Researcher: The target is a MORN repeat variant from Gammaproteobacteria: MSAKQETKIIRNEAGIKLAELEMIDGKPHGKTRQWSENGVLTLEAEMKNGQYHGPYKSWWANGNLKEVGSYREGKRVGSYQWYKPTGELWNEHSYE

The starting binder is a nanobody, numbered sequentially along its chain: EVQLVESGGGLVQAGGSLRLSCVASGITFGIYAMAWYRQPPGNERDWVATIILERPSYADSVKGRFTVSRDNAKNTLYLQMNSLEPEDTATYYCWDGLRDIWGQGTLVTVSS

Backbone model:
């Protein structure tokens, strides 16, 4: 049994956490999160075997919603929305 | 053993463009948190750009001129450098933040 599970944290030079990646055997697998230098959550997504797989949500640095959708094996699937930094819906697409 | 090898450096005139590559060898899985740094002659190593998954960030001095990207199928990190200035002269290094390893560097010289 050689699967190695860990959480990797990436920090900038000031020690501020920029990312948190759940990992299995050196690949992102599970929850991944990213933040701005001001501590605002900017990405929350699910990963499988190094690729986006599952729910995907991102935010602008001001905290407003940026993207909402899903991925399968690294490609967008289903309903996917983009928002402007001002908060209004900008575009929407359905992926196969 | 994992190694990072940069290439693509050289002499270029101010205003020109150059694309650097950093190939990761000796790994069975991709590159997921990578950065470019540079060391100007006689100075400390400075951060240039970072890419975590598909999300890049840049030092203020290079925003709008440099673009970092990666191709996990080739285990290759790229730095596209446009509108080069003499102040961009440096040895450029790639860094793998998950494994904490550095490449040997590639020299970029920008002449006025």
């Amino acid at each position: 049994m050689s699967a190695k599970q860990e959480t990797k944290i990436i920090r900038n030079e000031a020690g501020i956490k920029l990312a948190e990646l759940e990992m299995i055997d050196g690949k992102p697998h599970g929850k991944t999160r990213q933040w701005s230098e001001n501590g605002v959550l900017t990405l929350e997504a699910e990963m499988k075997n190094g690729q986006y797989h599952g729910p995907y949500k991102s935010w602008w640095a001001n905290g407003n919603l940026k993207e909402v959708g899903s991925y399968r094996e690294g490609k967008r699937v289903g309903s996917y929305q983009w928002y402007k930094p001002t908060g209004e819906l900008w575009n929407e697409h359905s992926y196969e | 053993e994992v190694q990072l090898v940069e290439s693509g450096g050289g002499l270029v005139q101010a205003g020109g463009s150059l694309r650097l590559s950093c190939v990761a060898s000796g790994i069975t899985f991709g590159i997921y948190a990578m950065a470019w740094y540079r060391q100007p002659p006689g100075n400390e190593r400075d951060w240039v750009a970072t890419i975590i998954l598909e999300r890049p960030s840049y030092a203020d001095s290079v925003k709008g001129r440099f673009t970092v990207s990666r191709d996990n199928a080739k285990n290759t990190l790229y730095l596209q450098m446009n509108s080069l200035e003499p102040e961009d002269t440096a040895t450029y290094y790639c860094w793998d933040g998950l494994r904490d390893i550095w490449g040997q560097g590639t020299l970029v010289t920008v002449s006025s």

Where does it sit?

Modeller: The structures are computed, and each outcome comes from comparing predicted interfaces rather than from measurement. The nanobody's CDR1 meets the target's loop residues D25 to P28 and G50. CDR2 lies against the target's strand residues A19, L21, Q34 and L43 and its loop residue Y52, while CDR3 reaches the target's K8.

Researcher: What do F29Y and I31L in CDR1 do, together with S57T in CDR2?

Modeller: Predicted binding is improved, and all three are carried forward. F29 rests on the target's D25, G26 and K27, whereas Y29 has no lasting contact here, nor do positions 31 and 57 before or after. The binder's R55 is no longer near the target's K66, which may ease charge repulsion, but no single replacement can be credited.

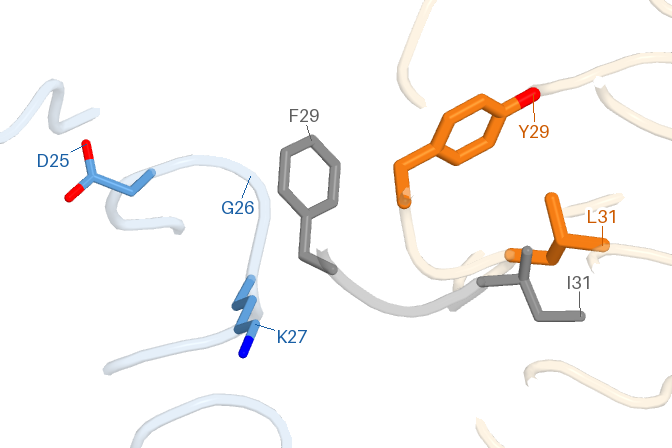
F29Y and I31L near the target's D25, G26 and K27, with old side chains gray, new ones orange and target residues blue. In every panel, a dashed line is a polar contact in that particular model; the text counts only contacts that most of the models share.

Researcher: And G97I in CDR3?

Modeller: It is expected to enhance affinity, and it stays. Glycine only grazes the target's I10, while isoleucine packs against it, plausibly covering a hydrophobic patch. The binder's L98 also reaches I10, and its framework Y37 gains a hydrogen bond to the target's E13. In exchange, the binder's A33 and W95 stop packing on I10, and L98 loses its backbone hydrogen bond to the target's K8.

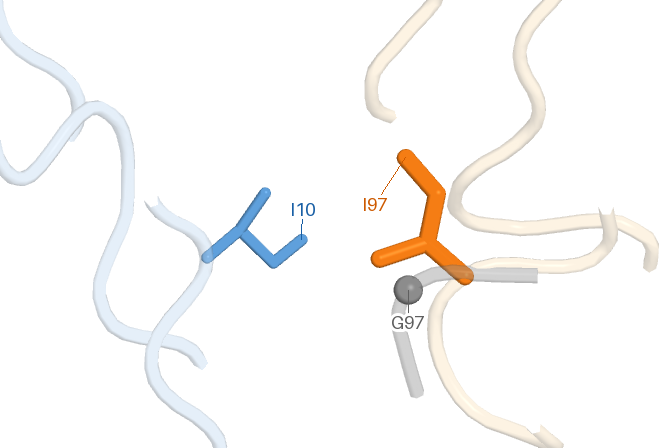
G97I beside the target's I10.

Researcher: How about Y32F, R55W and L98Q, one in each CDR?

Modeller: That design is far less likely to bind, by the model. In the best design so far, Y32 lies against the target's K27, P28 and G50, R55 hydrogen-bonds to the target's T42 backbone, and L98 touches its K8 and I10. The variant has no reliable placement, so the causes cannot be separated.

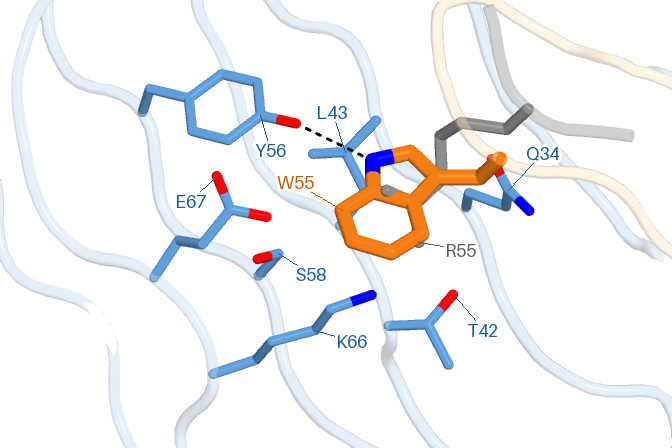
R55W with the target's Q34, T42, L43 and nearby residues.

Researcher: What about A33T in CDR1?

Modeller: Predicted binding is sharply reduced. Alanine just brushes the target's I10, and with threonine the model cannot place the binder with confidence. There may be little room for a branched, polar side chain.

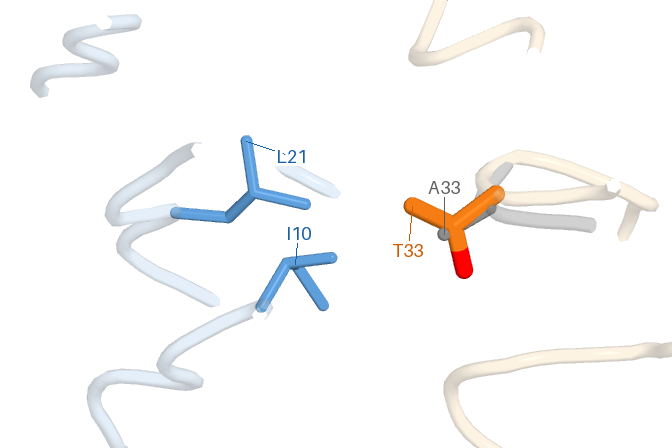
A33T near the target's I10 and L21.

Researcher: What happens with Y32H?

Modeller: The modelled interaction gets much weaker, with no dependable arrangement. Histidine's smaller, more polar ring probably cannot reproduce tyrosine's fit against the target's K27, P28 and G50.

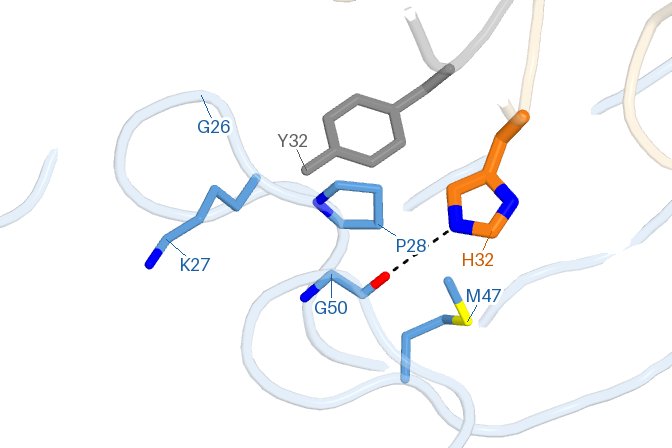
Y32H beside the target's K27, P28 and G50.

Researcher: And Y32L with L53I in CDR2 and L98I?

Modeller: It is predicted to bind far more weakly, and its position is uncertain. L53 normally packs against the target's M47 and Y52, and L98 against its K8 and I10. Isoleucine keeps their hydrophobicity but branches differently, though losing the ring at binder position 32 could be enough on its own.

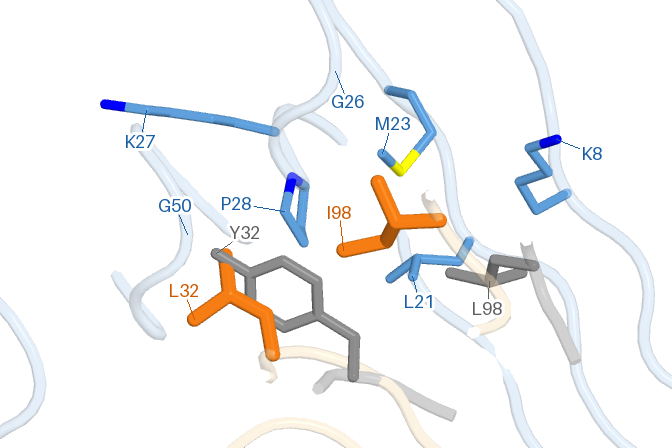
L98I and Y32L with the target's K8, K27, P28 and nearby residues.

Researcher: Suppose Y32L comes with E54K in CDR2 and L98F?

Modeller: This is expected to reduce affinity greatly. E54 packs against the target's Y52 and hydrogen-bonds to it, and lysine cannot accept a hydrogen bond as a carboxylate does. With three replacements and no trustworthy structure, the cause stays open.

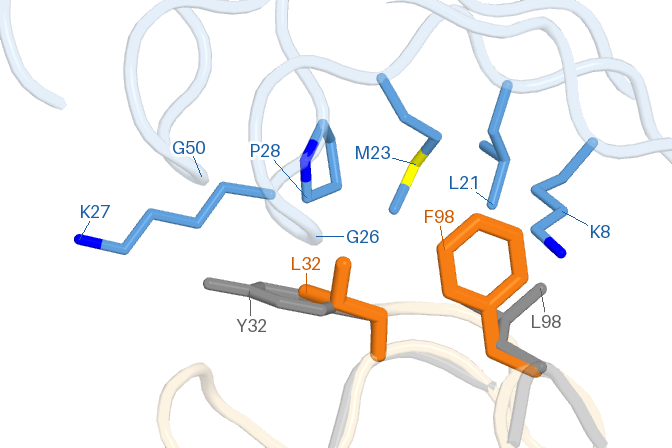
L98F and Y32L, laid onto the earlier design's pose, near the target's K8, K27 and P28.

Researcher: What does E54D do?

Modeller: The modelled interaction gets stronger, making this the best design so far. Aspartate keeps both the hydrogen bond and the packing with the target's Y52. The contacts do not explain the gain, although a shorter side chain may hold the carboxylate in place with less flexibility to give up.

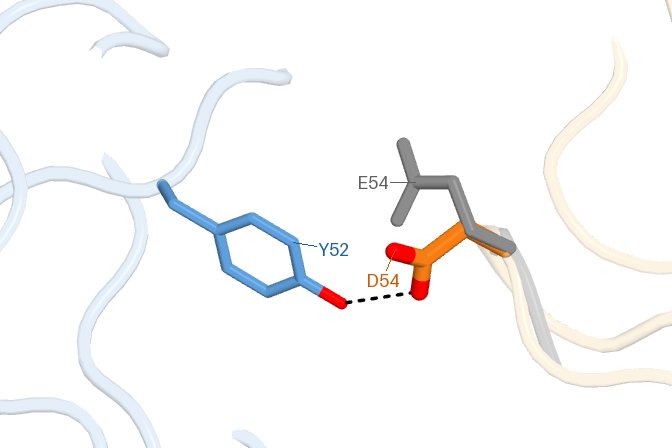
E54D beside the target's Y52.

Researcher: And I52V, also in CDR2?

Modeller: Predicted binding is greatly reduced. Like isoleucine, valine touches the target's I10, A19 and Q34 and makes a backbone hydrogen bond to Q34, and it even adds the target's L21. The contacts leave the loss unexplained, but perhaps the smaller side chain fills the space less well.

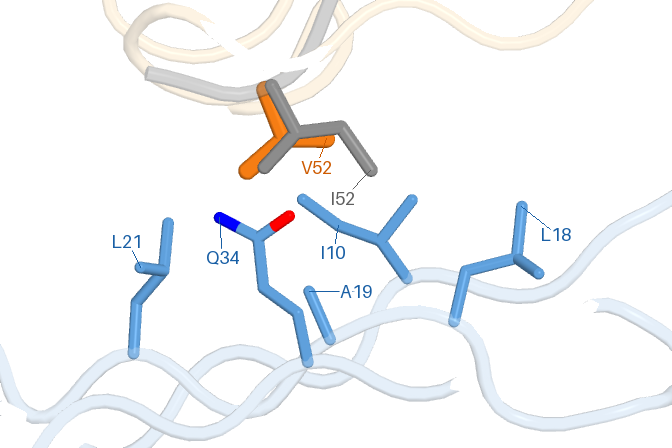
I52V among the target's I10, A19, L21 and Q34.

Researcher: What about Y29F, I52T and I97V together?

Modeller: By the model, that design is much less likely to bind, and it has no settled position. It removes the hydroxyl from Y29, which by now rests on the target's G26 and K27, and shrinks both isoleucines that touch the target's I10. Threonine also brings polarity to a hydrophobic spot. Any of these could contribute.

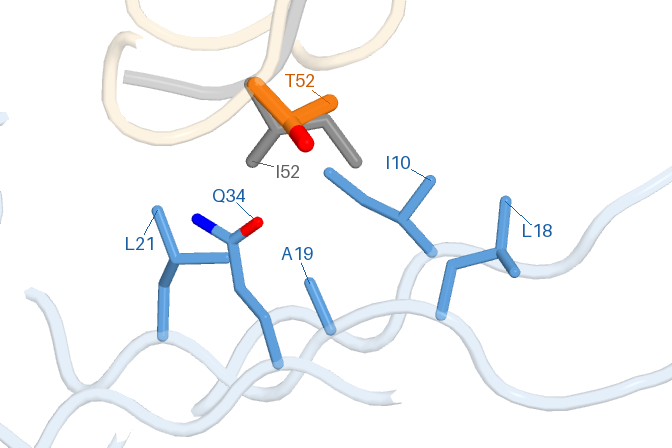
I52T, laid onto the earlier design's pose, near the target's I10, A19 and Q34.

Researcher: How does T28W in CDR1 fare?

Modeller: It is predicted to bind more weakly. Neither residue keeps in touch with the target, so the contacts offer no reason. The large ring finds no partner and is not kept.

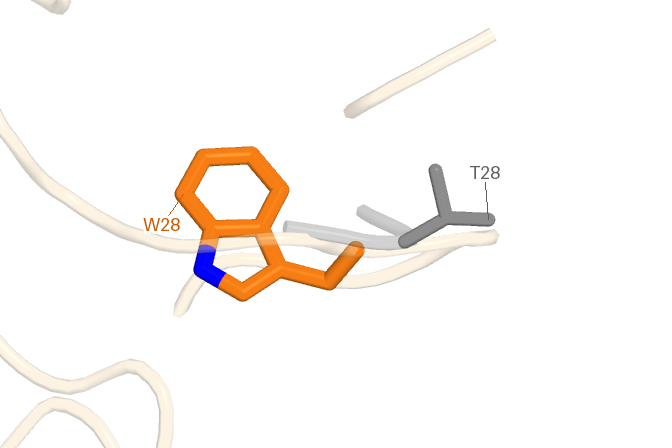
T28W, with no target residue close enough to be drawn.

Researcher: And R55K?

Modeller: The modelled interaction gets far weaker, and the binder cannot be placed reliably. Arginine hydrogen-bonds to the target's Q34 and to both the side chain and backbone of T42, while lying against L43. Lysine keeps the charge, so arginine's reach and flat, branched hydrogen-bonding end probably matter.

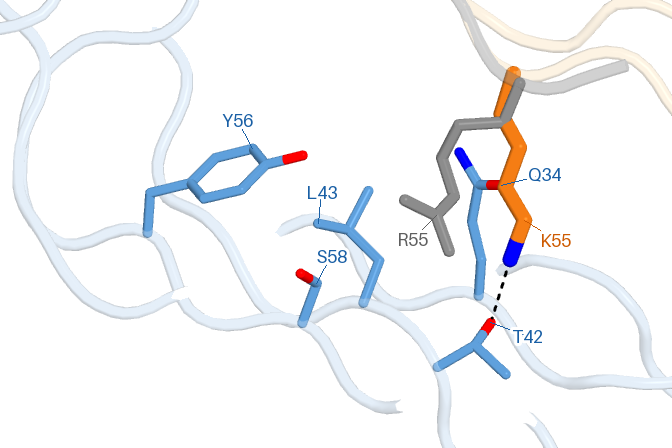
R55K with the target's Q34, T42 and L43.

Researcher: What does Y29F do alone?

Modeller: It is expected to reduce affinity substantially. Both rings rest on the target's G26 and K27, so the contacts do not show why. The hydroxyl may suit the polar surroundings of that loop.

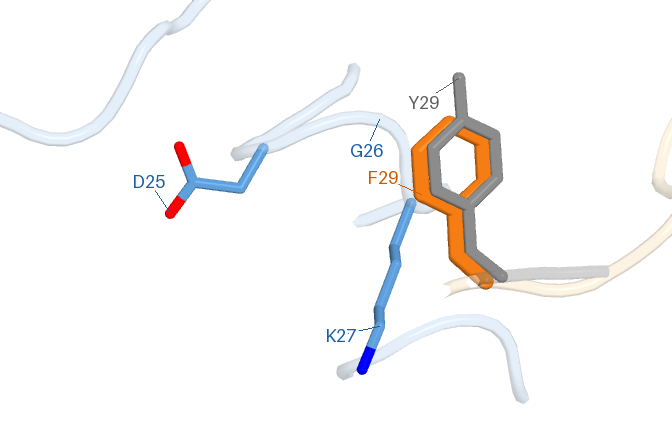
Y29F beside the target's D25, G26 and K27.

Researcher: And Y32L alone?

Modeller: Predicted binding is again much reduced, with no convincing placement. Leucine is hydrophobic but has no flat ring to lay against the target's K27, P28 and G50. This replacement could by itself account for both earlier combinations containing it, so they say little about their other replacements.

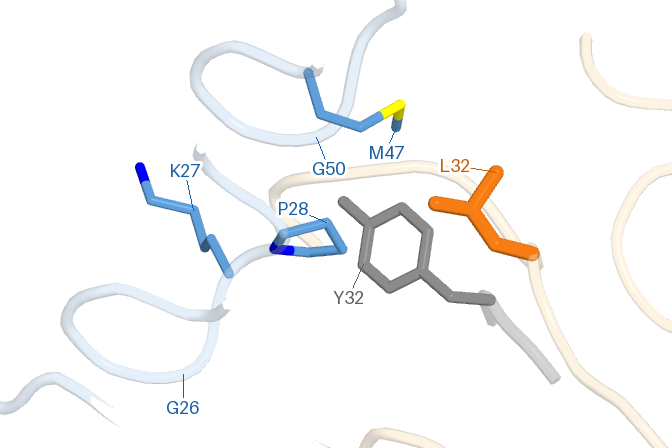
Y32L near the target's K27, P28 and G50.

Researcher: How about T28R, Y32D and L98N?

Modeller: The design is predicted to bind much more weakly, and its arrangement is uncertain. Position 28 has no stable contact to lose, but small polar side chains replace the ring on the target's P28 and the leucine on its I10. Lost packing is a plausible cause, though no replacement is isolated.

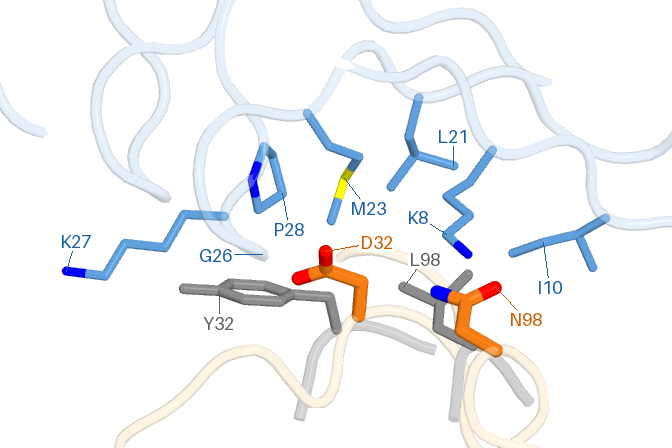
Y32D and L98N, laid onto the earlier design's pose, near the target's K8, I10, K27 and P28.

Researcher: What happens with Y29Q?

Modeller: Predicted binding is essentially unchanged, so tyrosine stays. Glutamine lies against the same target residues, G26 and K27. Taken with the phenylalanine result, this suggests that a polar tip matters more here than a ring.

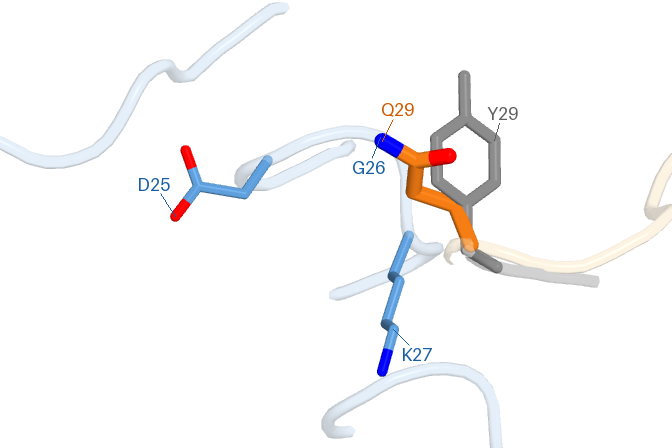
Y29Q beside the target's D25, G26 and K27.

Researcher: And Y29Q with Y32E and A33D?

Modeller: The model finds it far less likely to bind and gives no reliable placement. Y29Q is tolerated alone, so suspicion falls on the acids. One replaces the ring against the target's K27 and P28, and the other puts a charge near its hydrophobic I10.

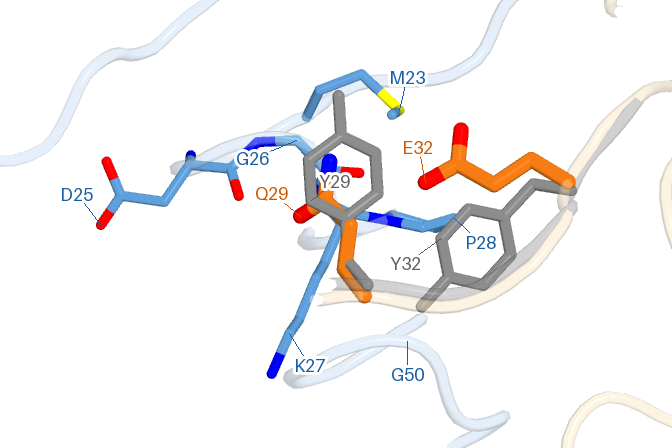
Y32E and Y29Q, laid onto the earlier design's pose, near the target's G26, K27 and P28.

Researcher: What does R55S do?

Modeller: The modelled interaction gets much weaker. Serine still hydrogen-bonds to the target's Q34 but loses T42 and L43, and the binder's D54 loses its hold on the target's Y52. Arginine therefore seems to support its neighbour as well as making its own contacts.

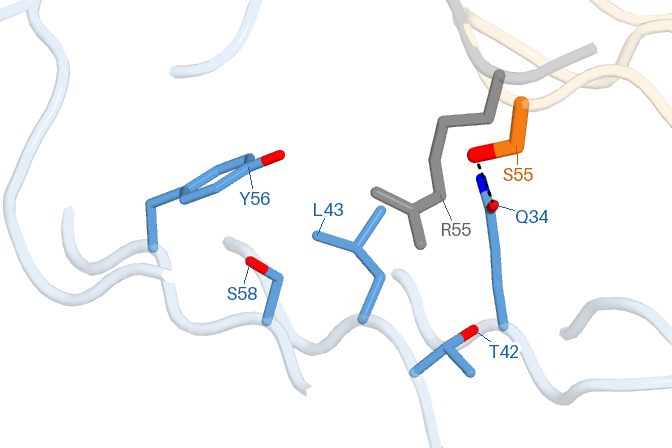
R55S with the target's Q34, T42 and L43.

Researcher: Which design is best overall?

Modeller: The one carrying F29Y, I31L, E54D, S57T and G97I. It has a confidently modelled interface and is predicted to bind far more tightly than the start.

Its sequence is: EVQLVESGGGLVQAGGSLRLSCVASGITYGLYAMAWYRQPPGNERDWVATIILDRPTYADSVKGRFTVSRDNAKNTLYLQMNSLEPEDTATYYCWDILRDIWGQGTLVTVSS

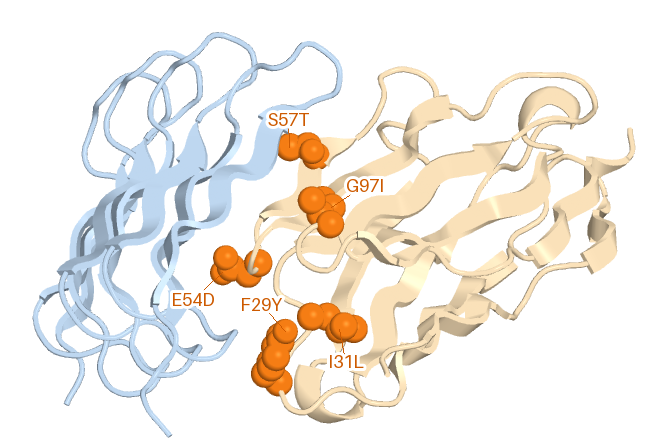
The final complex, with the target pale blue, the binder pale orange and side chains that differ from the start as orange spheres.

Researcher: What does this target want from a binder?

Modeller: The predictions favor hydrophobic cover for the target's I10, supplied by the binder's I52, I97 and L98, with a small alanine at 33. The binder's L53 packs against the target's L21, M47 and Y52, although neither L53 nor L98 is varied alone. Against the target's G26 to P28 loop, the predictions favor tyrosine at binder position 32 and a polar tip, tyrosine or glutamine, at 29. For hydrogen bonds, they favor the binder's D54 at the target's Y52 and its R55 at the target's Q34 and T42, with framework Y37 also reaching the target's E13.

They argue against bulk at binder position 28 and against replacing the binder's Y32. Even conservative replacements need caution, since Y29F, I52V and R55K each bring a large predicted loss.